A cysteine at the start of a Cys-Gly-Cys motif was the most distinctive residue of this site, on a BrxA/BrxB family bacilliredoxin from Acidobacteriota. All structures and outcomes here came from computation, and no affinity was measured.

Target sequence: MSNYPENMVTPMRQELVQAGFMELMNSQQVEQALNQKGLTLLVVNSVCGCAAAGARPGVLHALKEGLKFDHLATVFAGMEKEATSKAREYFEGVSPTSPQAAILENGQLKFLMQRPDFLGRSPEEIASTLKKAYQDLARG

Starting minibinder, 67 residues: NMDFEEFKEEYLESEEYKIDYKDTVKYLREMGMSPEEMEAIMMLYIEEQYDEYLAREEMEEEEEEEQ

Here is the predicted structure of the unmutated complex.
């Protein structure tokens, strides 16, 4: 498939970038980011409505409530196809969907939200799901 | 495996698409996109969903070969 026009996806990128997410543009950047020490929140961004109404505002809501990650990273499904495919290798055994939100610790997947976890859900509900996963990781 | 036209027909009738479409159009309209621009984006999105379908089918084939 052809890429989406960049000018049409730029606002979708900026929603995350302005909140501190680093955009990963290729496989090397993904490997460097996802293998970092500490907690990483990775968002697989998308043009779809459940990303716009759910995943992006839900993740941002969680961050505003005080969830703290050492690293914030994102790949854009349907734009950076190499980077998206590479990031999904860290979700071994999971069929790919878009959008996704993942928590990794020291390069290891600890929690994953898939498209069904966002579809028809409010940002507040999504943030609560992320908060619970975050708290469970702190307890060990 | 379904080809693209078979996939598209099935996908456009799904509840997943119908729910997502409403939010997608709302967001794109708020961004100031014309109906023509929104239609073009939605066609590319359906193509992206087909690529994800093919990727899932490939994963299932690889898992079967490893067993």
């Amino acid at each position: 498939m052809s890429n989406y026009p960049e000018n049409m996806v730029t606002p979708m990128r900026q929603e995350l970038v302005q909140a501190g997410f680093m955009e990963l543009m290729n496989s090397q950047q993904v490997e460097q980011a996802l293998n970092q020490k500490g907690l990483t929140l990775l968002v697989v961004n998308s043009v779809c409505g459940c990303a716009a109404a759910g995943a992006r505002p839900g993740v941002l809501h969680a961050l505003k409530e005080g969830l703290k990650f050492d690293h914030l990273a994102t790949v854009f499904a349907g734009m950076e196809k190499e980077a998206t495919s590479k990031a999904r290798e860290y979700f071994e055994g999971v069929s790919p969907t878009s959008p996704q939100a993942a928590i990794l610790e020291n390069g290891q997947l600890k929690f994953l939200m898939q498209r069904p976890d966002f579809l028809g859900r409010s940002p507040e509900e999504i943030a609560s799901t992320l908060k619970k996963a975050y708290q469970d990781l702190a307890r060990g | 495996n379904m080809d693209f036209e078979e996939f598209k027909e099935e996908y456009l009738e799904s509840e997943e698409y119908k729910i997502d479409y409403k939010d997608t159009v709302k967001y794109l309209r708020e961004m100031g996109m014309s109906p023509e621009e929104m239609e073009a984006i939605m066609m590319l999105y359906i193509e992206e969903q087909y690529d994800e379908y093919l990727a899932r089918e490939e994963m299932e084939e690889e898992e079967e070969e490893e067993q």

The binder engaged the target mainly through two helices. On helix 2, Asp20 hydrogen-bonded to the backbone of target Gly49 and Cys50, and Tyr27 lay against target Met12 and Ala52. Helix 3 ran from the target's N-terminal region past its Cys48 to its loop around Pro96. Every swap below was made in the binder and judged against the current lead, initially the starting design.

Step 1 combined Ile41Asn and Glu48Ser on helix 3, and predicted affinity was much lower. Asn41 still touched target Met8, but placed a polar amide against a hydrophobic side chain. Ser48 hydrogen-bonded to target Asn3 and Tyr4, while losing glutamate's packing and its bond to the target's Gly78 backbone. Binder contacts with target Met1 and Ser2 also disappeared. Either swap could have been responsible.

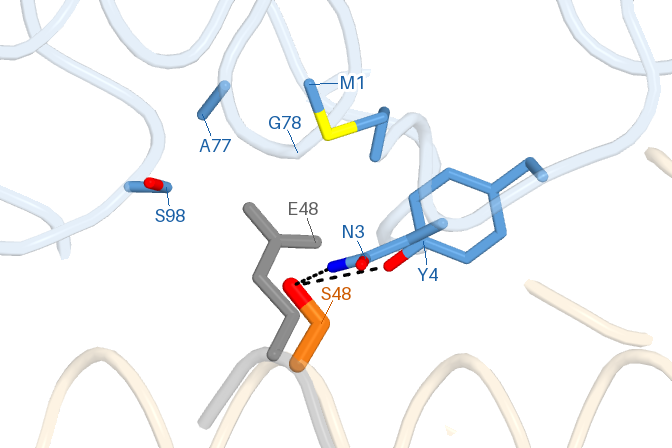
Glu48Ser, with the old side chain gray, the new one orange, and target residues including Asn3, Tyr4 and Gly78 blue. Here and below, any dashes link polar atoms that lie close in one sampled model; some don't hold up in repeat predictions, and the text doesn't count them.

In step 2, Tyr27Val and Met33Ala gave what was expected to be a weaker binder. Valine kept the contact with target Ala52 but lost tyrosine's packing on Met12 and hydrogen bond to Glu15. In the loop after helix 2, Ala33 hardly reached target Met8, which methionine had covered. Both swaps probably left hydrophobic surface less buried.

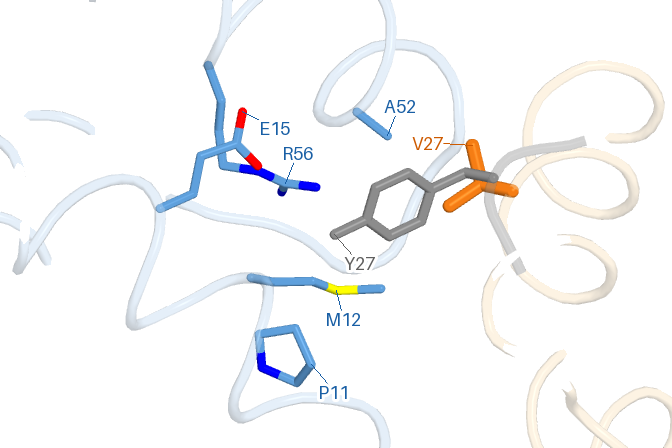
Tyr27Val beside target Met12, Glu15 and Ala52.

Step 3 paired Thr24Ala with Glu48Tyr, and the predicted effect was positive. On helix 2, Ala24 gave up a hydrogen bond to the target's Gly49 backbone, while binder Asp20 settled against target Cys48 and Gly49. Tyr48 traded glutamate's bonds to target Tyr4 and Gly78 for one to Arg88, and laid its ring over Ala77 and Gly78. A closer fit at either position might explain the gain. Both swaps entered the current lead.

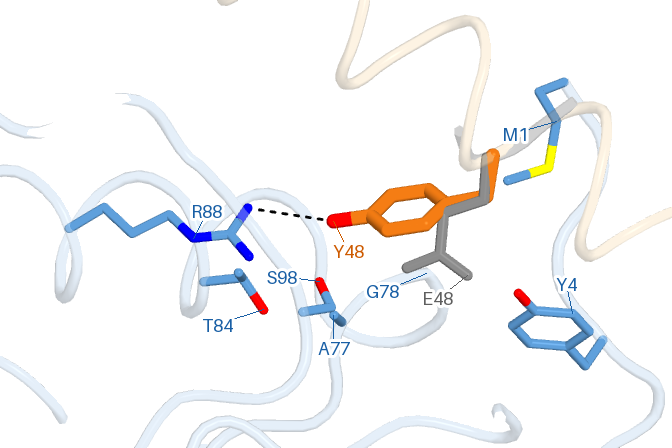
Glu48Tyr among target Tyr4, Ala77, Gly78 and Arg88.

With Tyr27Phe and Tyr48Phe in step 4, predicted affinity was far lower. Both rings still rested on the target, but without hydroxyls they lost the hydrogen bonds to target Glu15 and Arg88, respectively. That suggested at least one hydroxyl mattered, without showing which.

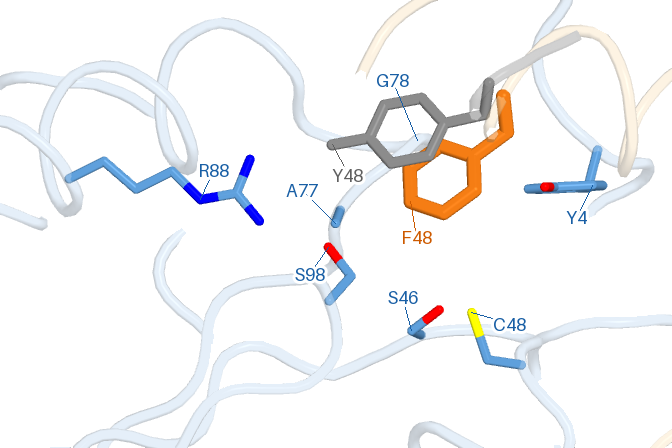
Tyr48Phe near target Ala77, Gly78, Arg88 and Ser98.

Step 5 tried Ile41Val and Glu52Asp, with a strongly negative predicted effect. Val41 retained isoleucine's contacts with target Tyr4, Met8 and Val47. Farther along helix 3, Glu52 had formed a salt bridge with target Arg88, touched Thr97 and hydrogen-bonded to Ser98. The shorter aspartate only grazed them.

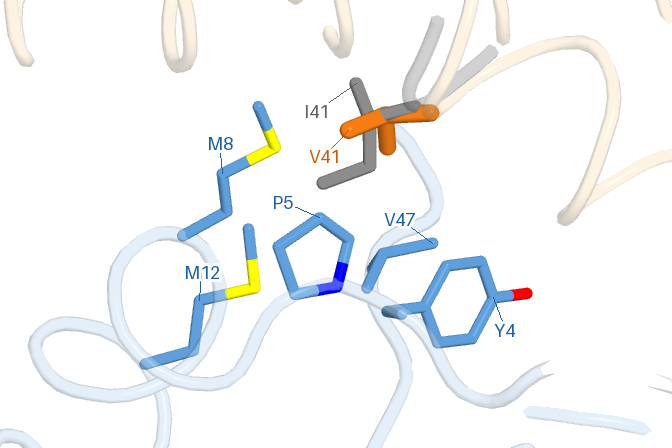
Ile41Val against target Tyr4, Met8 and Val47.

Step 6 made Glu52Asp alone, and predicted affinity was lower. The links to target Arg88 and Ser98 vanished again, although binder Tyr48 gained a bond to the target's Gly78 backbone. Since the charge was unchanged, reach was the likely problem. The larger drop in step 5 implied that Ile41Val had added a cost of its own.

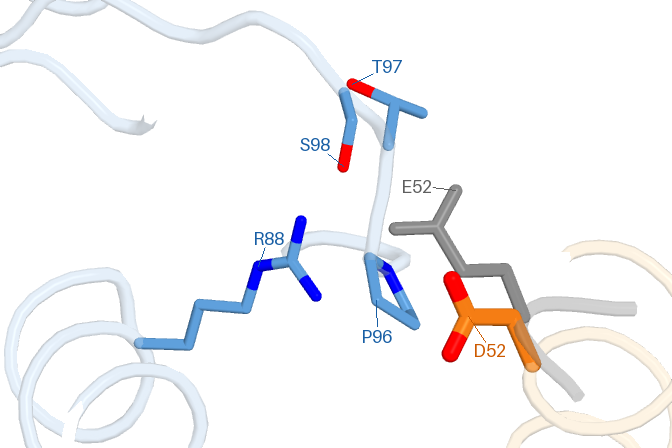
Glu52Asp facing target Arg88, Pro96, Thr97 and Ser98.

Ile41Met and Tyr48Glu, in step 7, left predicted affinity about the same. Methionine met the same hydrophobic patch as isoleucine. Glu48 recovered its hydrogen bonds to target Tyr4 and Gly78, while binder positions 48 and 52 both lost their links to target Arg88. These changes may have balanced out, and the current lead stayed as it was.

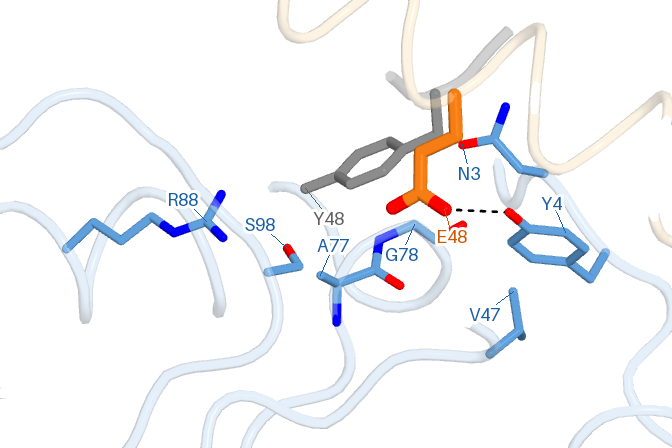
Tyr48Glu with target Tyr4, Gly78 and Arg88.

Step 8 brought Tyr45Phe and Glu47Leu to helix 3, and the predicted effect was roughly neutral. Phe45 stayed against target Val47 and Cys48 without tyrosine's hydrogen bond to Arg115, and Leu47 let go of target Met1. Neither lost contact appeared essential, and neither swap was kept.

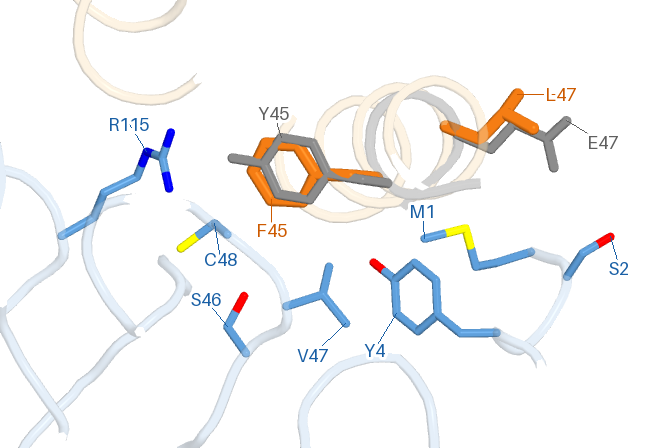
Tyr45Phe and Glu47Leu near target Met1, Val47, Cys48 and Arg115.

The step 9 variant, Leu44Phe, was expected to be a weaker binder. Leucine on helix 3 had rested against target Tyr4, and phenylalanine kept that contact while adding target Ser2. The contacts did not explain the decline, though the rigid ring may have fitted less comfortably.

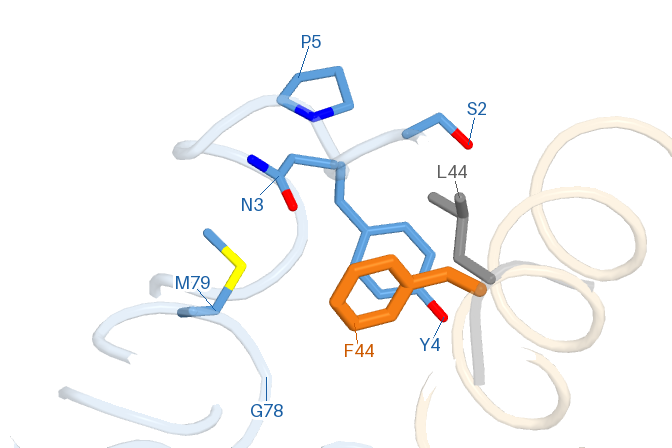
Leu44Phe beside target Ser2 and Tyr4.

Step 10 combined Tyr48Glu and Glu52Asp, and predicted affinity was essentially unchanged. Glu48 again bonded to target Tyr4 and Gly78, while Asp52 had no lasting partner. Because Glu52Asp alone had been unfavorable, its cost seemed to depend on the residue at binder position 48, one helical turn away. The pair was not carried forward.

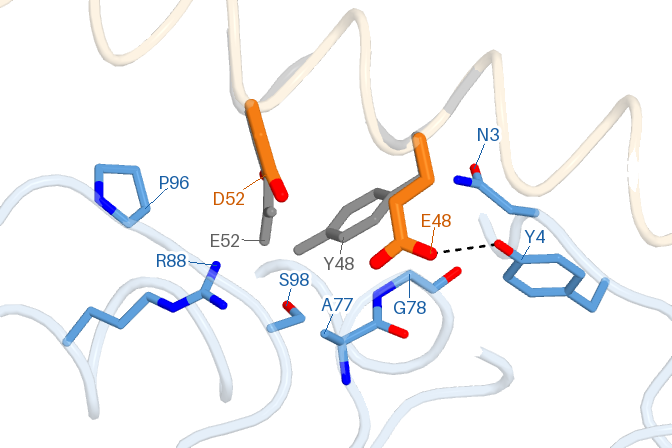
Tyr48Glu and Glu52Asp with target Tyr4, Gly78, Arg88 and Ser98.

For Asp20Phe and Ala55Asp in step 11, the predicted effect was strongly negative. The variant could not be placed reliably on the target, so its contacts were unknown. Phenylalanine could not have reproduced Asp20's bonds to the target backbone or its salt bridge with target Arg115, which made it a plausible cause. However, Asp55 also added a charge on helix 3, where alanine had brushed target Pro96.

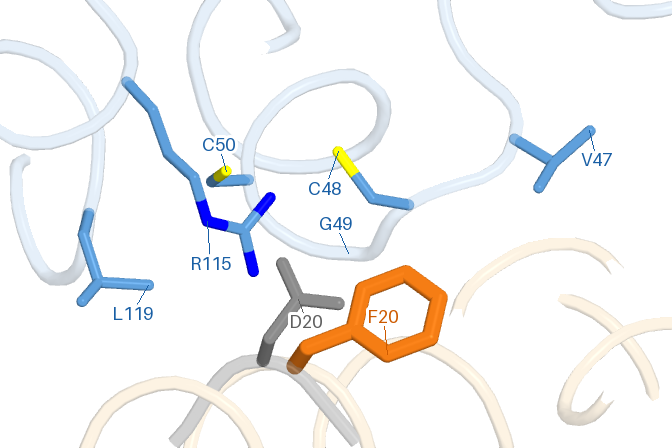
Asp20Phe, laid onto the earlier design's pose, near target Gly49, Cys50 and Arg115.

Step 12 introduced Met31Ala and Glu37Lys, and the result was expected to be a much weaker binder. On helix 2, alanine lost methionine's contact with target Pro11. On helix 3, lysine scarcely met target Met8, against which glutamate had packed. Lost packing, the charge reversal or both could have contributed.

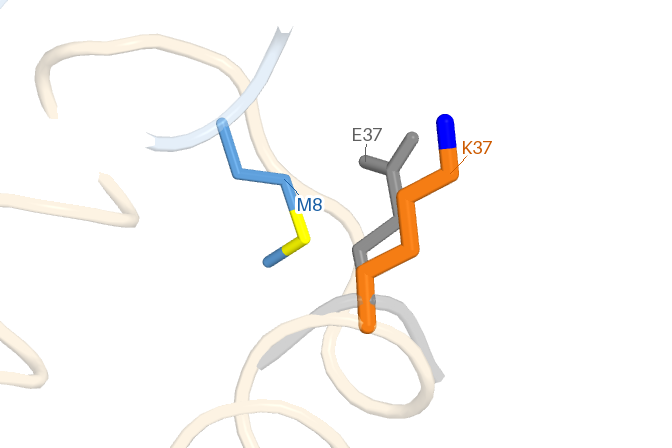
Glu37Lys next to target Met8.

In step 13, Met31Gln and Ala40Phe gave higher predicted affinity. Glutamine, similar in length to methionine, preserved the contact with target Pro11. Phe40 reached from helix 3 to target Pro5, where alanine had made no consistent contact. Aromatic rings often stack well on proline, a reasonable explanation although neither swap was tested alone. Both joined the current lead.

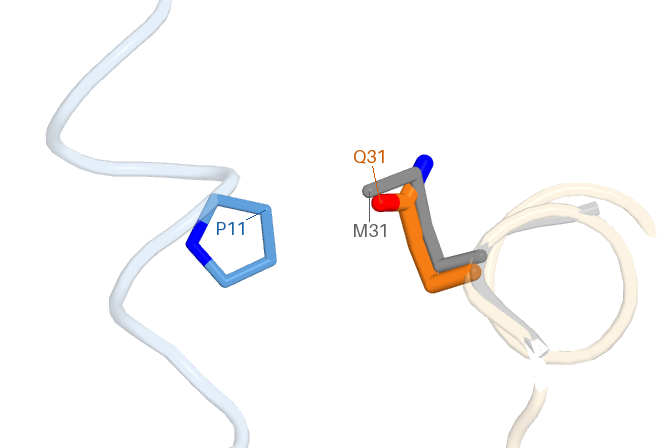
Met31Gln next to target Pro11.

Step 14 tested Tyr27Asp with Glu47Gln, and predicted affinity was far lower. Asp27 formed a salt bridge with target Arg56 but no longer touched target Met12 or Glu15. Gln47 lost only faint contacts with the target's N-terminus. The new charge pair was apparently a poor substitute for the tyrosine.

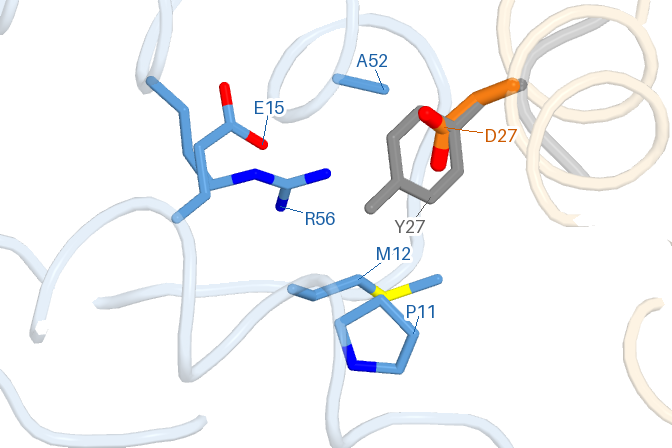
Tyr27Asp among target Met12, Glu15, Ala52 and Arg56.

Tyr27Leu and Gln49Glu followed in step 15, with a large negative predicted effect. Leucine held on to target Ala52 but missed Met12 and Glu15, while Glu49 on helix 3 gained a salt bridge with target Arg115. Every replacement of Tyr27 had now lost the bond to target Glu15 and fared worse, though always alongside a second swap.

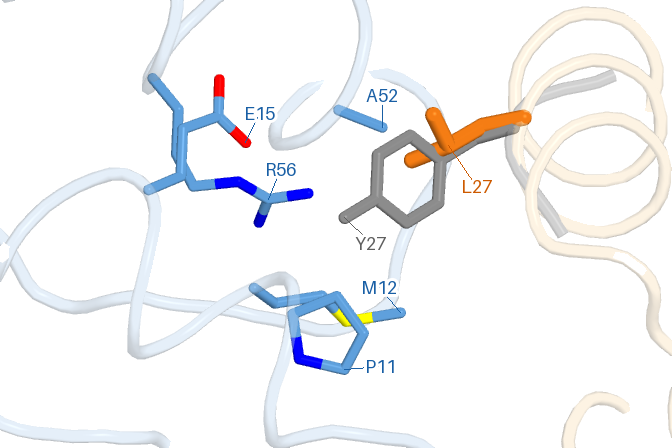
Tyr27Leu facing target Met12, Glu15 and Ala52.

Step 16 applied Glu52Asp to the current lead, and predicted affinity was lower. Aspartate lost the salt bridge to target Arg88 and the bonds to both the side chain and backbone of Ser98. As in step 6, binder Tyr48 adjusted its contacts, apparently without compensating for the shorter acid.

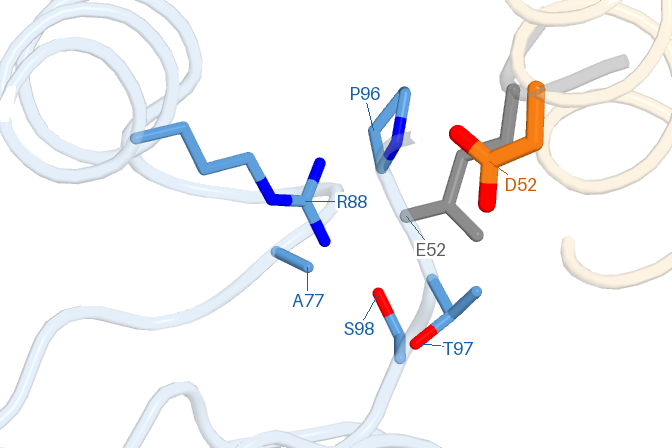
Glu52Asp near target Arg88, Thr97 and Ser98.

Step 17 joined Tyr11Trp with Asp20Asn, and the predicted effect was negative. On helix 1, tryptophan lost tyrosine's hydrogen bond to target Arg115. Neutral Asn20 kept the bond to the target's Cys50 backbone but lost the Gly49 bond and the Arg115 salt bridge. That arginine instead engaged binder Gln49 and Glu52 and lay close to binder Arg56, a potentially repulsive neighbor. Either swap may have unsettled this network.

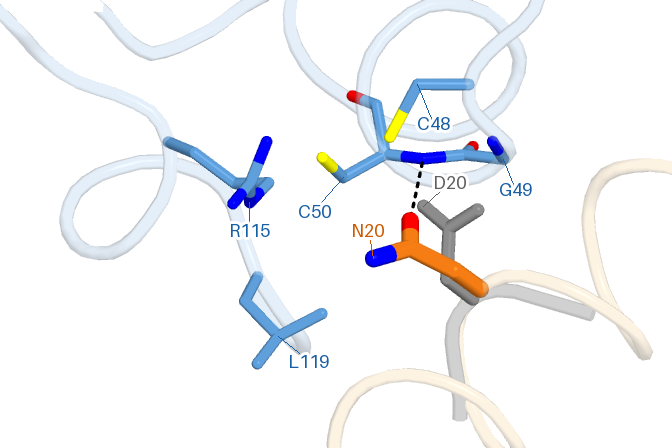
Asp20Asn beside target Gly49, Cys50 and Arg115.

After Asp23Glu and Leu44Ala in step 18, predicted affinity was about level. Glu23 on helix 2 touched target Gly49 and Ala53 just as aspartate had, and Ala44 still reached target Tyr4. The preserved contacts may explain this tolerance. The current lead was retained.

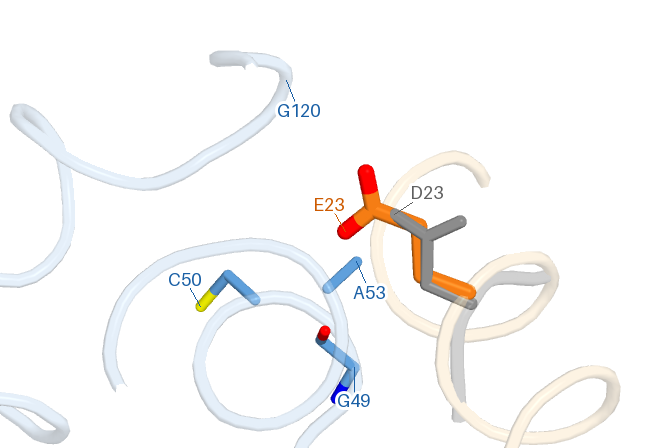
Asp23Glu against target Gly49 and Ala53.

Step 19 made Tyr45Met, which was expected to give a stronger binder and was kept. Methionine stayed on target Cys48 while giving up the Val47 contact and the Arg115 hydrogen bond, which step 8 had already suggested was dispensable. A flexible thioether may fit the cysteine better than a ring, but the contacts alone did not explain the gain.

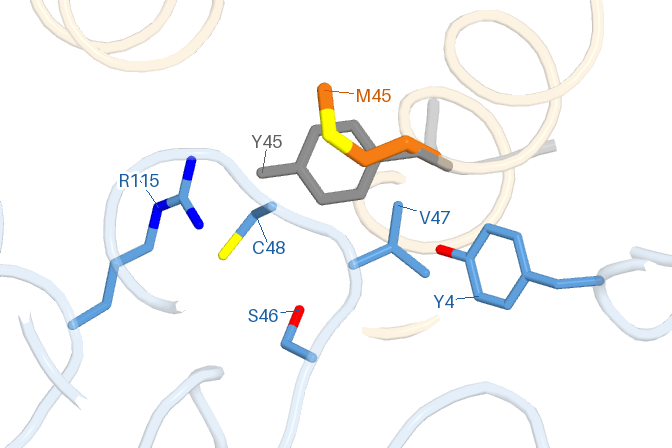
Tyr45Met with target Val47, Cys48 and Arg115.

The best design overall carried Thr24Ala, Met31Gln, Ala40Phe, Tyr45Met and Glu48Tyr. Its predicted affinity was far higher than the starting design's, and its interface was modelled with confidence.

Final sequence: NMDFEEFKEEYLESEEYKIDYKDAVKYLREQGMSPEEMEFIMMLMIEYQYDEYLAREEMEEEEEEEQ

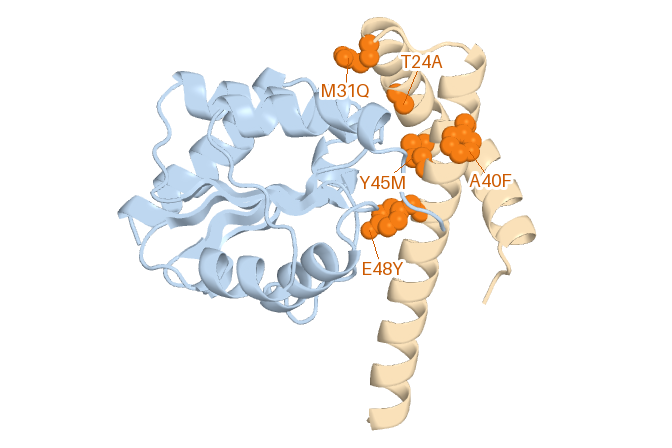
The whole final complex, with the target pale blue, the binder pale orange and side chains that differ from the start as orange spheres.

The predictions favored a binder with well-placed polar anchors. These were an aspartate at position 20 for the target's Gly49–Cys50 backbone and Arg115, a tyrosine at 27 for target Met12 and Glu15, and a glutamate at 52 long enough to reach target Arg88 and Ser98. Only the last was tested alone, and its length mattered beside binder Tyr48 but seemingly not beside Glu48, which was a workable alternative in the pairs tried.

Around those anchors, the predictions favored methionine at 45 against target Cys48 and isoleucine or methionine at 41 against target Tyr4, Met8 and Val47. A long side chain at 31 and a ring at 40, covering target Pro11 and Pro5, were favored as a pair. The changes to avoid, mostly judged from paired swaps, were replacing binder Asp20 or Tyr27, shortening Glu52 beside Tyr48, putting phenylalanine at 44, and trimming or disrupting the side chains that covered target Met8 and Pro11.